# Nanobody design against an Aquimarina RNA polymerase sigma factor

The target is an RNA polymerase sigma factor from Aquimarina: MSSFGDLFSIPDEKKSSIVLKEAKSLTDEELVERIKESKNQLLFGVLYERFSKKVYSKCYDFVKNEDEAEDLSQDIFMKLYTKLEGFQGRAKFSTWLYAFTYNFCINFLNRDKNKKLTSFSEKLKNKDYEIVSEELELDEDFFEIKLSKLEKALEMIAPEDKALLMLKYHDNIPVKELQTLFNINESALKMRLKRARIKAVKAHDKLT

Starting nanobody, numbered sequentially rather than by an antibody scheme: EVQLVESGGGLVQAGGSLRLSCVASGITSRLFYMAWYRQPPGNERDWVATIFGRFTYYADSVKGRFTVSRDNAKNTLYLQMNSLEPEDTATYYCWDQTRGIWGQGTLVTVSS

All structures and effects on binding described here come from computation, and none has been measured.

Step 1. The binder takes phenylalanine in place of Leu31 (CDR1), asparagine in place of Gly53 (CDR2) and phenylalanine in place of Ile101 (CDR3). Leu31 grazes target Tyr48 and Gln74, Gly53 grazes target Gln74 and Met78, and Ile101 rests against target Glu13. Basically, the three replacements push predicted binding sharply downward. The variant cannot be placed reliably on the target, so contacts offer no explanation. The starting design remains the parent, the best design so far.

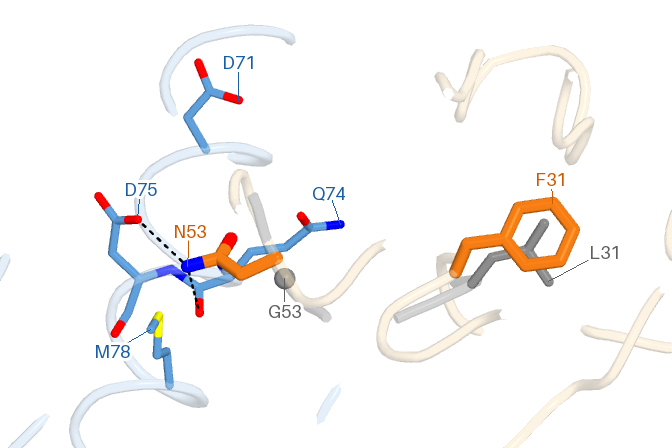
Asparagine in place of Gly53 and phenylalanine in place of Leu31, with old side chains gray, new ones orange, and target Asp71, Gln74, Asp75 and Met78 blue. These views use one predicted model apiece and draw its polar contacts as dashes; the text goes by what most predictions agree on, which may be fewer bonds.

Step 2. Arginine goes in place of Tyr57, a CDR2 residue lying against target Phe4. Per the calculation, the replacement appears to boost binding, and this variant becomes the parent. Arg57 lies against target Phe8, while binder Gln97 reaches target Leu7 and binder Trp102 gains a backbone hydrogen bond to target Glu13. The benefit may come from this wider settling, since no salt bridge appears.

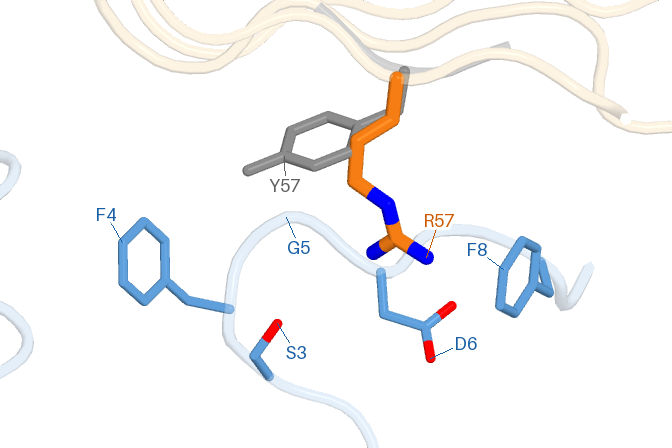
Arginine in place of Tyr57, with target residues including Phe4, Asp6 and Phe8.

Step 3. CDR1 receives phenylalanine in place of Ser29, leucine in place of Phe32 and phenylalanine in place of Tyr33. Ser29 hydrogen-bonds to target Glu49, and Phe32 sits among target Tyr48, Gln74, Phe77 and Met78. Tyr33 touches target Leu7 and hydrogen-bonds to target Gln41 and the Gly5 backbone. Predicted affinity following these replacements turns out far lower. No dependable pose emerges, though lost hydroxyls and a smaller side chain at 32 are plausible causes.

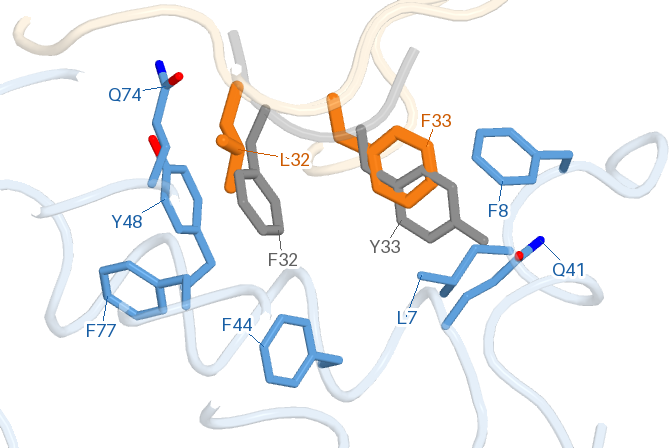
Leucine in place of Phe32 and phenylalanine in place of Tyr33, with target residues including Leu7, Gln41, Tyr48 and Phe77.

Step 4. This step puts phenylalanine in place of Ser29, glutamate in place of Phe55 (CDR2) and asparagine in place of Arg99 (CDR3). Ser29 and Arg99 hold target Glu49 by a hydrogen bond and a salt bridge, respectively, while Phe55 skims target Met78. Once these are introduced, the nanobody is modelled as a much weaker binder. Its placement is uncertain, but replacing both partners of that target glutamate may be costly.

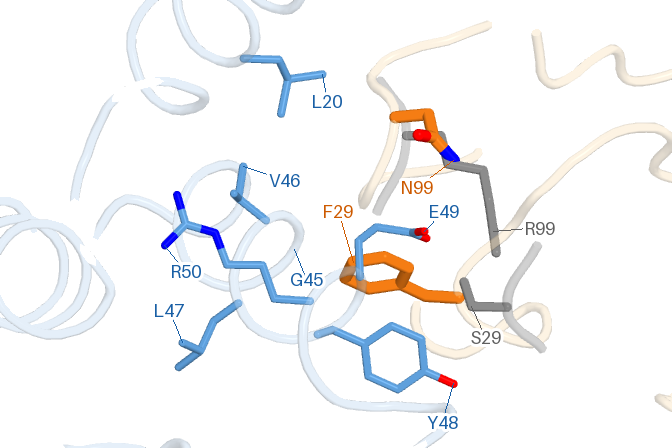
Phenylalanine in place of Ser29 and asparagine in place of Arg99, laid onto the parent's pose, with target residues including Leu20, Tyr48 and Glu49.

Step 5. Tryptophan goes in place of Tyr33, which contacts target Gly5, Leu7 and Gln41. After this replacement, the binder likely binds tighter according to the model, and it becomes the parent. Trp33 gives up the tyrosine's hydrogen bonds and lies against target Gln41 and Tyr81. The broader ring probably buries enough surface to outweigh those bonds.

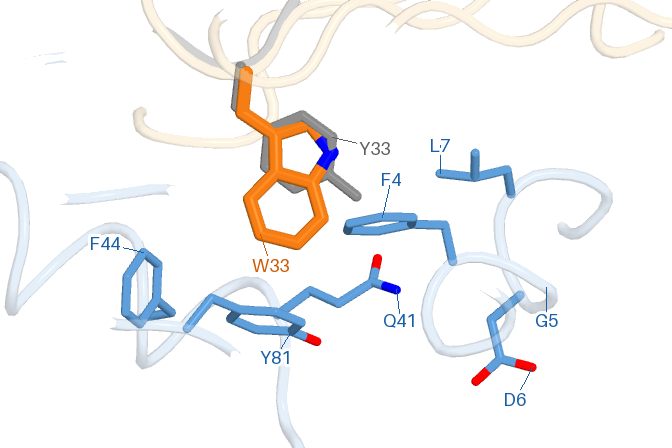
Tryptophan in place of Tyr33, with target residues including Gly5, Leu7, Gln41 and Tyr81.

Step 6. The binder takes glycine in place of Trp33, glutamate in place of Phe55 and alanine in place of Gly100 (CDR3). Trp33 contacts target Gln41 and Tyr81, Phe55 now meets target Phe4, and Gly100 lies just within reach of target Glu13, Ser16, Leu20 and Leu42. These replacements on the binder: predicted binding down versus the parent. Gly33 makes no lasting contact, Glu55 meets target Met78 and Ala100 meets target Ser16. The hold on target Pro11 and Glu13 also loosens. Removing the tryptophan ring is a likely cost, though it is not tested alone.

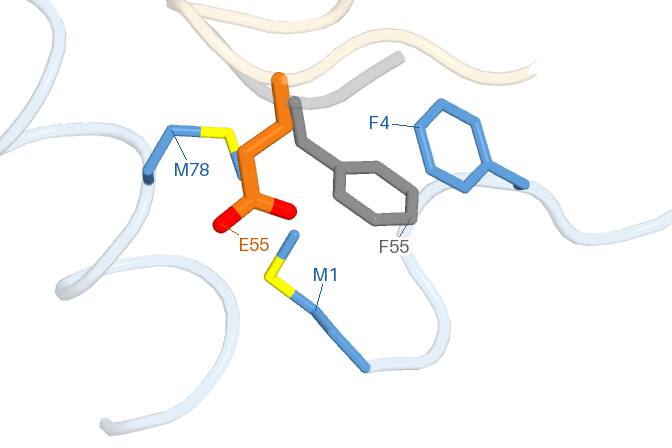
Glutamate in place of Phe55, with target Met1, Phe4 and Met78.

Step 7. Alanine goes in place of Gly100 by itself, where the glycine brushes target Glu13, Ser16, Leu20 and Leu42. Basically, predicted binding barely moves, and the parent stays. Ala100 settles against target Ser16 and Leu20, but binder Ile101 leaves target Glu13, which may cancel the gain. This suggests that the drop in step 6 owes more to the other replacements.

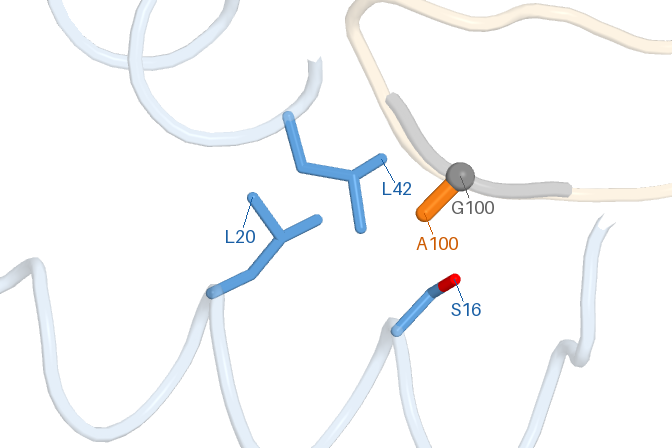
Alanine in place of Gly100, with target Ser16, Leu20 and Leu42.

Step 8. This step puts tryptophan in place of Phe52 (CDR2), valine in place of Phe55 and aspartate in place of Gly100. Phe52 nestles against target Phe4, Met78 and Tyr81, Phe55 shares target Phe4, and Gly100 makes only glancing contact. Per the calculation, the set appears to compromise binding severely. Trp52 keeps target Met78 and Tyr81, Val55 meets target Met78, and Asp100 meets target Leu42. Binder Tyr37 trades hydrogen bonds to the backbone of target Leu7 and Ser9 for that of Phe8. This rearrangement, or a charge beside a leucine, could be responsible.

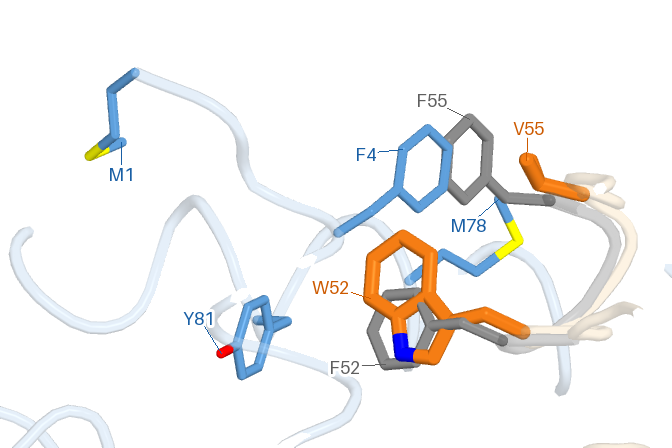
Tryptophan in place of Phe52 and valine in place of Phe55, with target Met1, Phe4, Met78 and Tyr81.

Step 9. Leucine goes in place of each of Arg30 (CDR1), Phe52 and Phe55. Arg30 forms a salt bridge with target Glu70, touches target Tyr56 and bonds through its backbone to target Tyr48. The phenylalanines together cover target Phe4, Met78 and Tyr81. Computed affinity following these replacements turns out lower. Leu30 keeps the backbone bond without the salt bridge, Leu52 and Leu55 reach only target Phe4, and binder Arg70 loses its hydrogen bond to target Gln74. Both charge and aromatic surface may be missed.

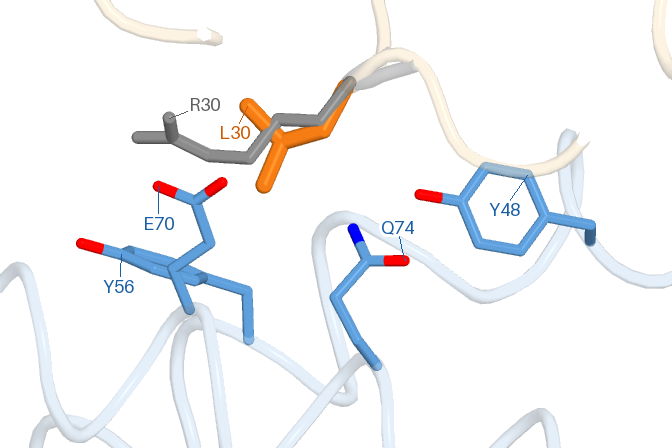
Leucine in place of Arg30, with target Tyr48, Tyr56, Glu70 and Gln74.

Step 10. Serine goes in place of Leu31, whose backbone hydrogen-bonds to target Gln74. Once it is introduced, the nanobody is predicted to become a far weaker binder. There is no trustworthy pose to inspect. Serine could make the same backbone bond, so the leucine side chain perhaps supports the shape of CDR1.

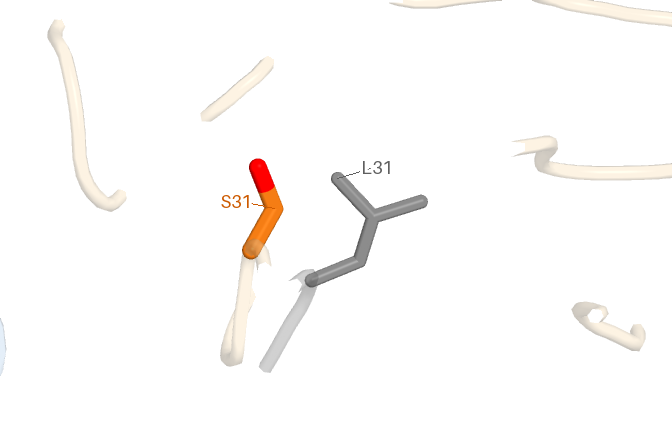
Serine in place of Leu31, with no target residue near enough to draw.

Step 11. Arginine goes in place of Phe32, which is now surrounded by target Phe44, Tyr48, Gln74, Phe77 and Met78. After this replacement, the binder is expected to bind much more loosely. The model finds no convincing pose, probably because this largely nonpolar pocket offers little to compensate for burying a charge.

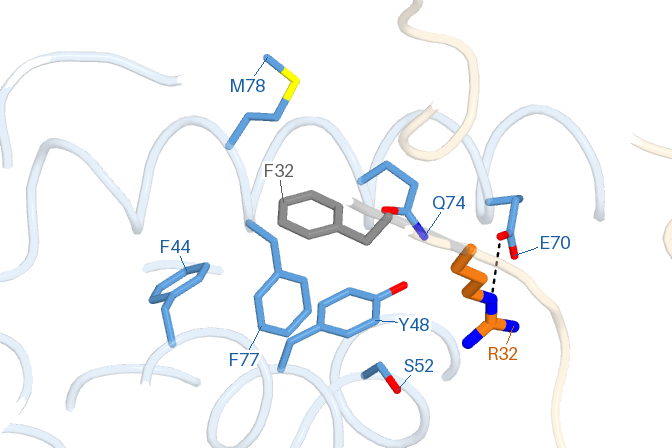
Arginine in place of Phe32, with target residues including Phe44, Tyr48, Gln74, Phe77 and Met78.

Step 12. Arginine goes in place of Gly100, at the fringe of target Glu13, Ser16, Leu20 and Leu42. This arginine on the binder: predicted binding far down versus the parent. Its contacts cannot be assigned with confidence. Since alanine is tolerated, the site seems to accept a methyl group but not a long, charged side chain.

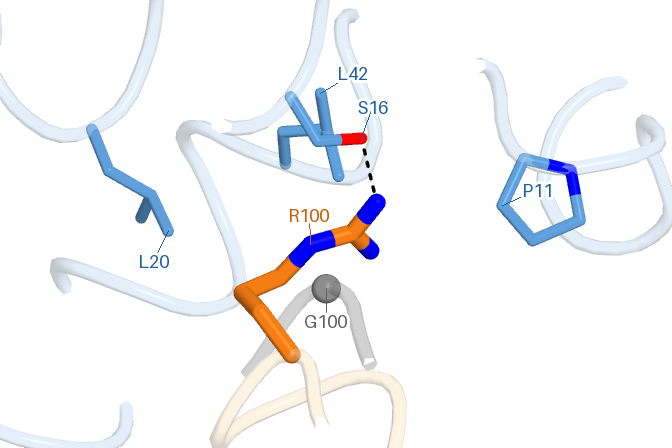
Arginine in place of Gly100, with target Pro11, Ser16, Leu20 and Leu42.

Step 13. The binder takes lysine in place of Phe55, tyrosine in place of Arg57 and valine in place of Thr98 (CDR3). Phe55 contacts target Phe4, Arg57 by now only grazes target Met1, and Thr98 lies against target Gly45 and Glu49. Basically, the set pushes predicted binding upward and is carried forward, reversing the replacement of step 2. Lys55 leans on target Met78, Tyr57 meets target Leu7, and Val98 adds target Tyr48 to the threonine's contacts. Better nonpolar packing may explain the gain, but no single replacement can be credited.

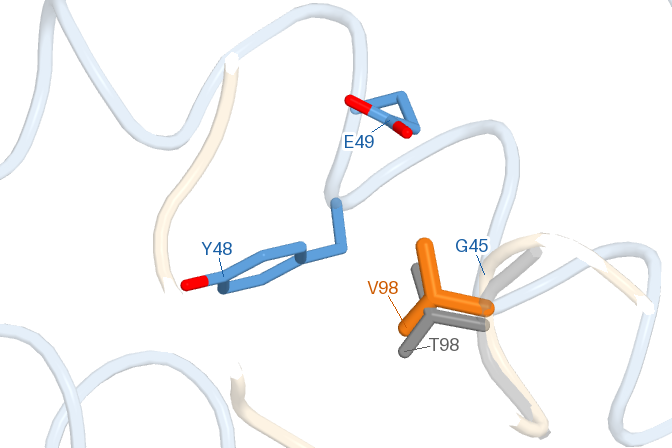
Valine in place of Thr98, with target Gly45, Tyr48 and Glu49.

Step 14. Methionine goes in place of Ser29, a hydrogen-bond partner of target Glu49. Per the calculation, it appears to compromise binding badly. Met29 finds no stable contact and the pose shifts. Binder Arg30 gains a salt bridge to target Glu66 but loses its backbone bond to target Tyr48, and binder Leu31 switches its own from target Gln74 to Tyr48. The small, polar serine probably helps keep CDR1 aligned.

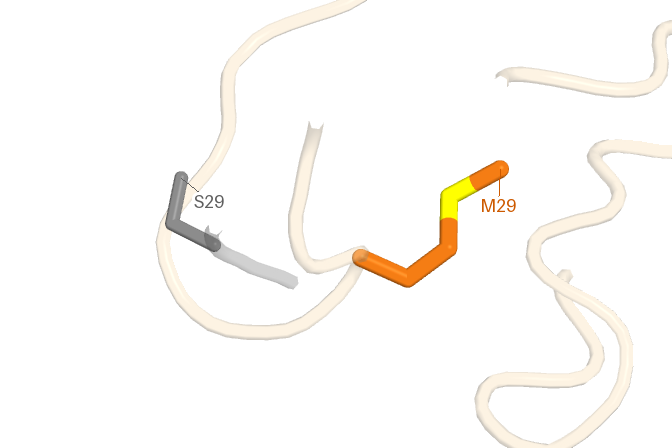
Methionine in place of Ser29, with the parent laid onto the new pose and no target residue near enough to draw.

Step 15. Arginine goes in place of Gly53, which lightly touches target Gln74 and Met78. Predicted affinity following this replacement turns out much lower. No reliable complex is obtained. There may be too little room against the target helix, or CDR2 may need a backbone shape that favors glycine.

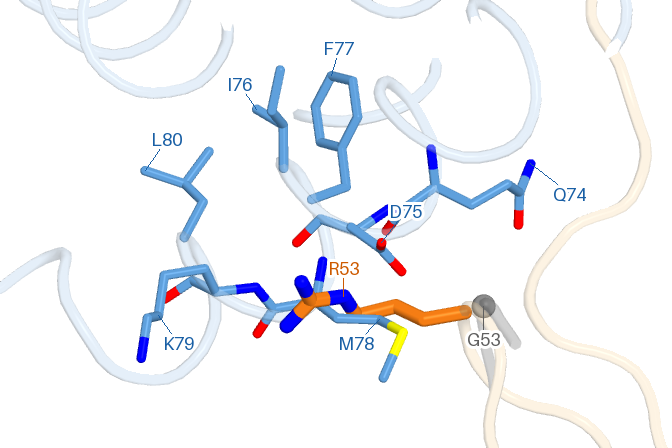
Arginine in place of Gly53, laid onto the parent's pose, with target residues Gln74 through Leu80.

Step 16. Asparagine alone goes in place of Gly53, beside target Gln74 and Met78. Once it is introduced, the nanobody becomes a far weaker binder in the model. Asn53 presses against both residues and hydrogen-bonds to target Asp75, yet binder Phe32 loses target Phe44 and Met78, and binder Ile101 loses target Glu13. A side chain here seems to gain local contacts by unseating more valuable ones.

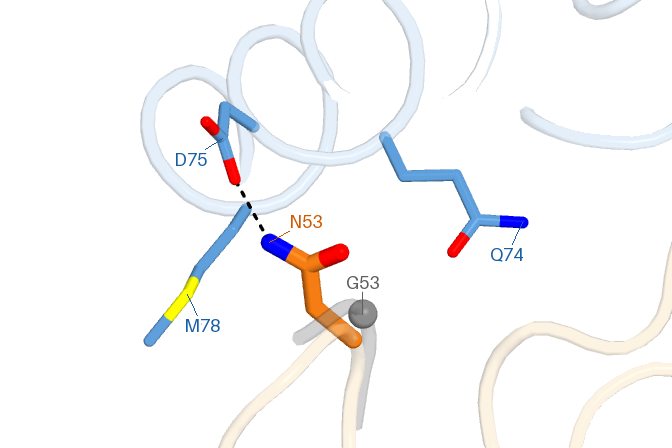
Asparagine in place of Gly53, with target Gln74, Asp75 and Met78.

Step 17. Serine goes in place of Arg99, which forms a salt bridge with target Glu49. After this replacement, the binder is predicted to bind far more loosely. Ser99 merely brushes target Leu20. Binder Thr28 takes over from Ser29 at target Glu49, and binder Arg30 and Leu31 lose their backbone bonds to the target. The salt bridge therefore appears to help position CDR1 as well.

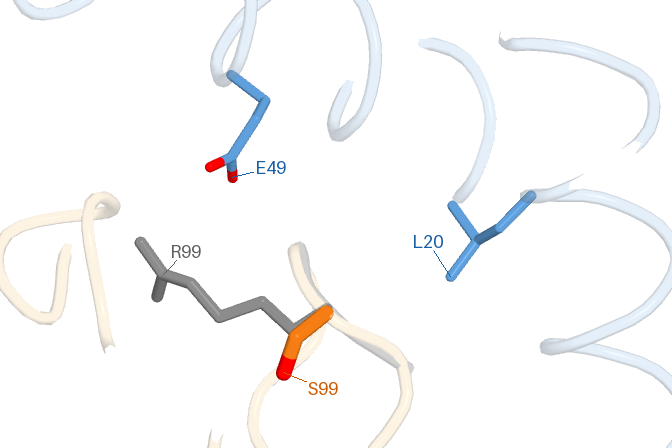
Serine in place of Arg99, with target Leu20 and Glu49.

Step 18. This step puts tyrosine in place of Arg30, leucine in place of Phe32 and glutamate in place of Gln97 (CDR3). Arg30 pairs with target Glu70, Phe32 fills its largely nonpolar pocket, and Gln97 rests on target Gln41. These replacements on the binder: computed binding steeply down versus the parent. Tyr30 touches target Tyr56 and Glu70 without a salt bridge, Leu32 falls short of target Phe44 and Met78, and Glu97 only skims target Gln41 and Leu42. Each loss could contribute.

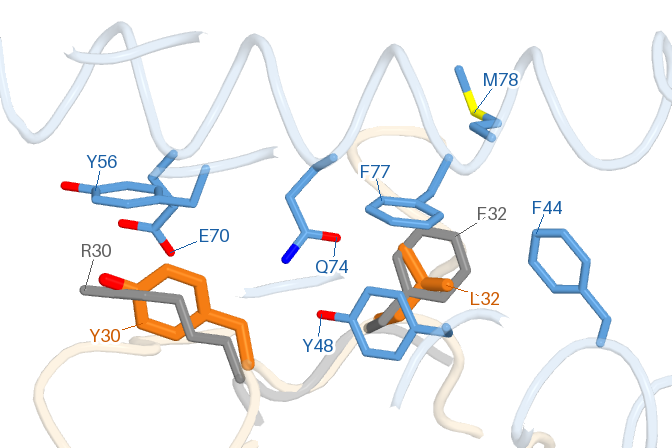
Leucine in place of Phe32 and tyrosine in place of Arg30, with target residues including Phe44, Tyr56, Glu70 and Met78.

The best design overall comes from step 13 and is predicted to bind far better than the start, with a confidently modelled interface. It carries tryptophan in place of Tyr33, lysine in place of Phe55 and valine in place of Thr98.

Final sequence: EVQLVESGGGLVQAGGSLRLSCVASGITSRLFWMAWYRQPPGNERDWVATIFGRKTYYADSVKGRFTVSRDNAKNTLYLQMNSLEPEDTATYYCWDQVRGIWGQGTLVTVSS

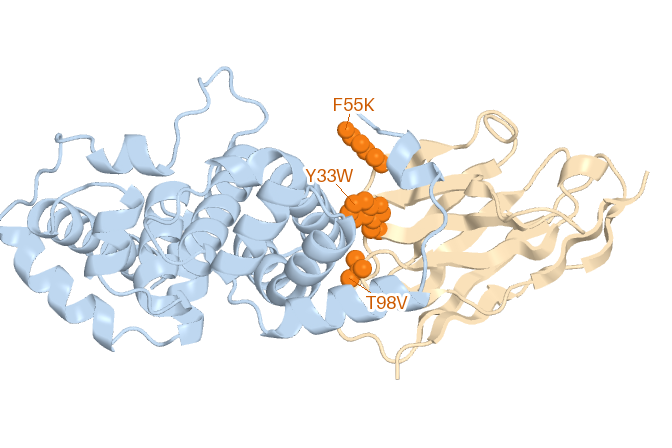
The whole final complex, with the target pale blue, the binder pale orange and side chains that differ from the start as orange spheres.

The predictions favor an aromatic center on the binder: Phe32 among target Phe44, Tyr48, Phe77 and Met78, Trp33 against target Gln41 and Tyr81, and Phe52 against target Met78 and Tyr81. Around it they favor partners for the target's acidic residues, with binder Ser29 and Arg99 at target Glu49, Arg30 at target Glu70, and Arg54 at target Asp71 and Asp75. Binder Lys55, Tyr57 and Val98 are favored as a set. Framework Tyr37, Arg45, Trp47 and Trp102 hold the target stretch from Leu7 to Glu13, although no step varies them.

The predictions also favor keeping the binder's leucine at 31, glycine at 53, and glycine or alanine at 100. They argue against a charge at 32, bulk at 29, 53 or 100, and loss of the salt bridge at 99, even when the variant picks up new contacts.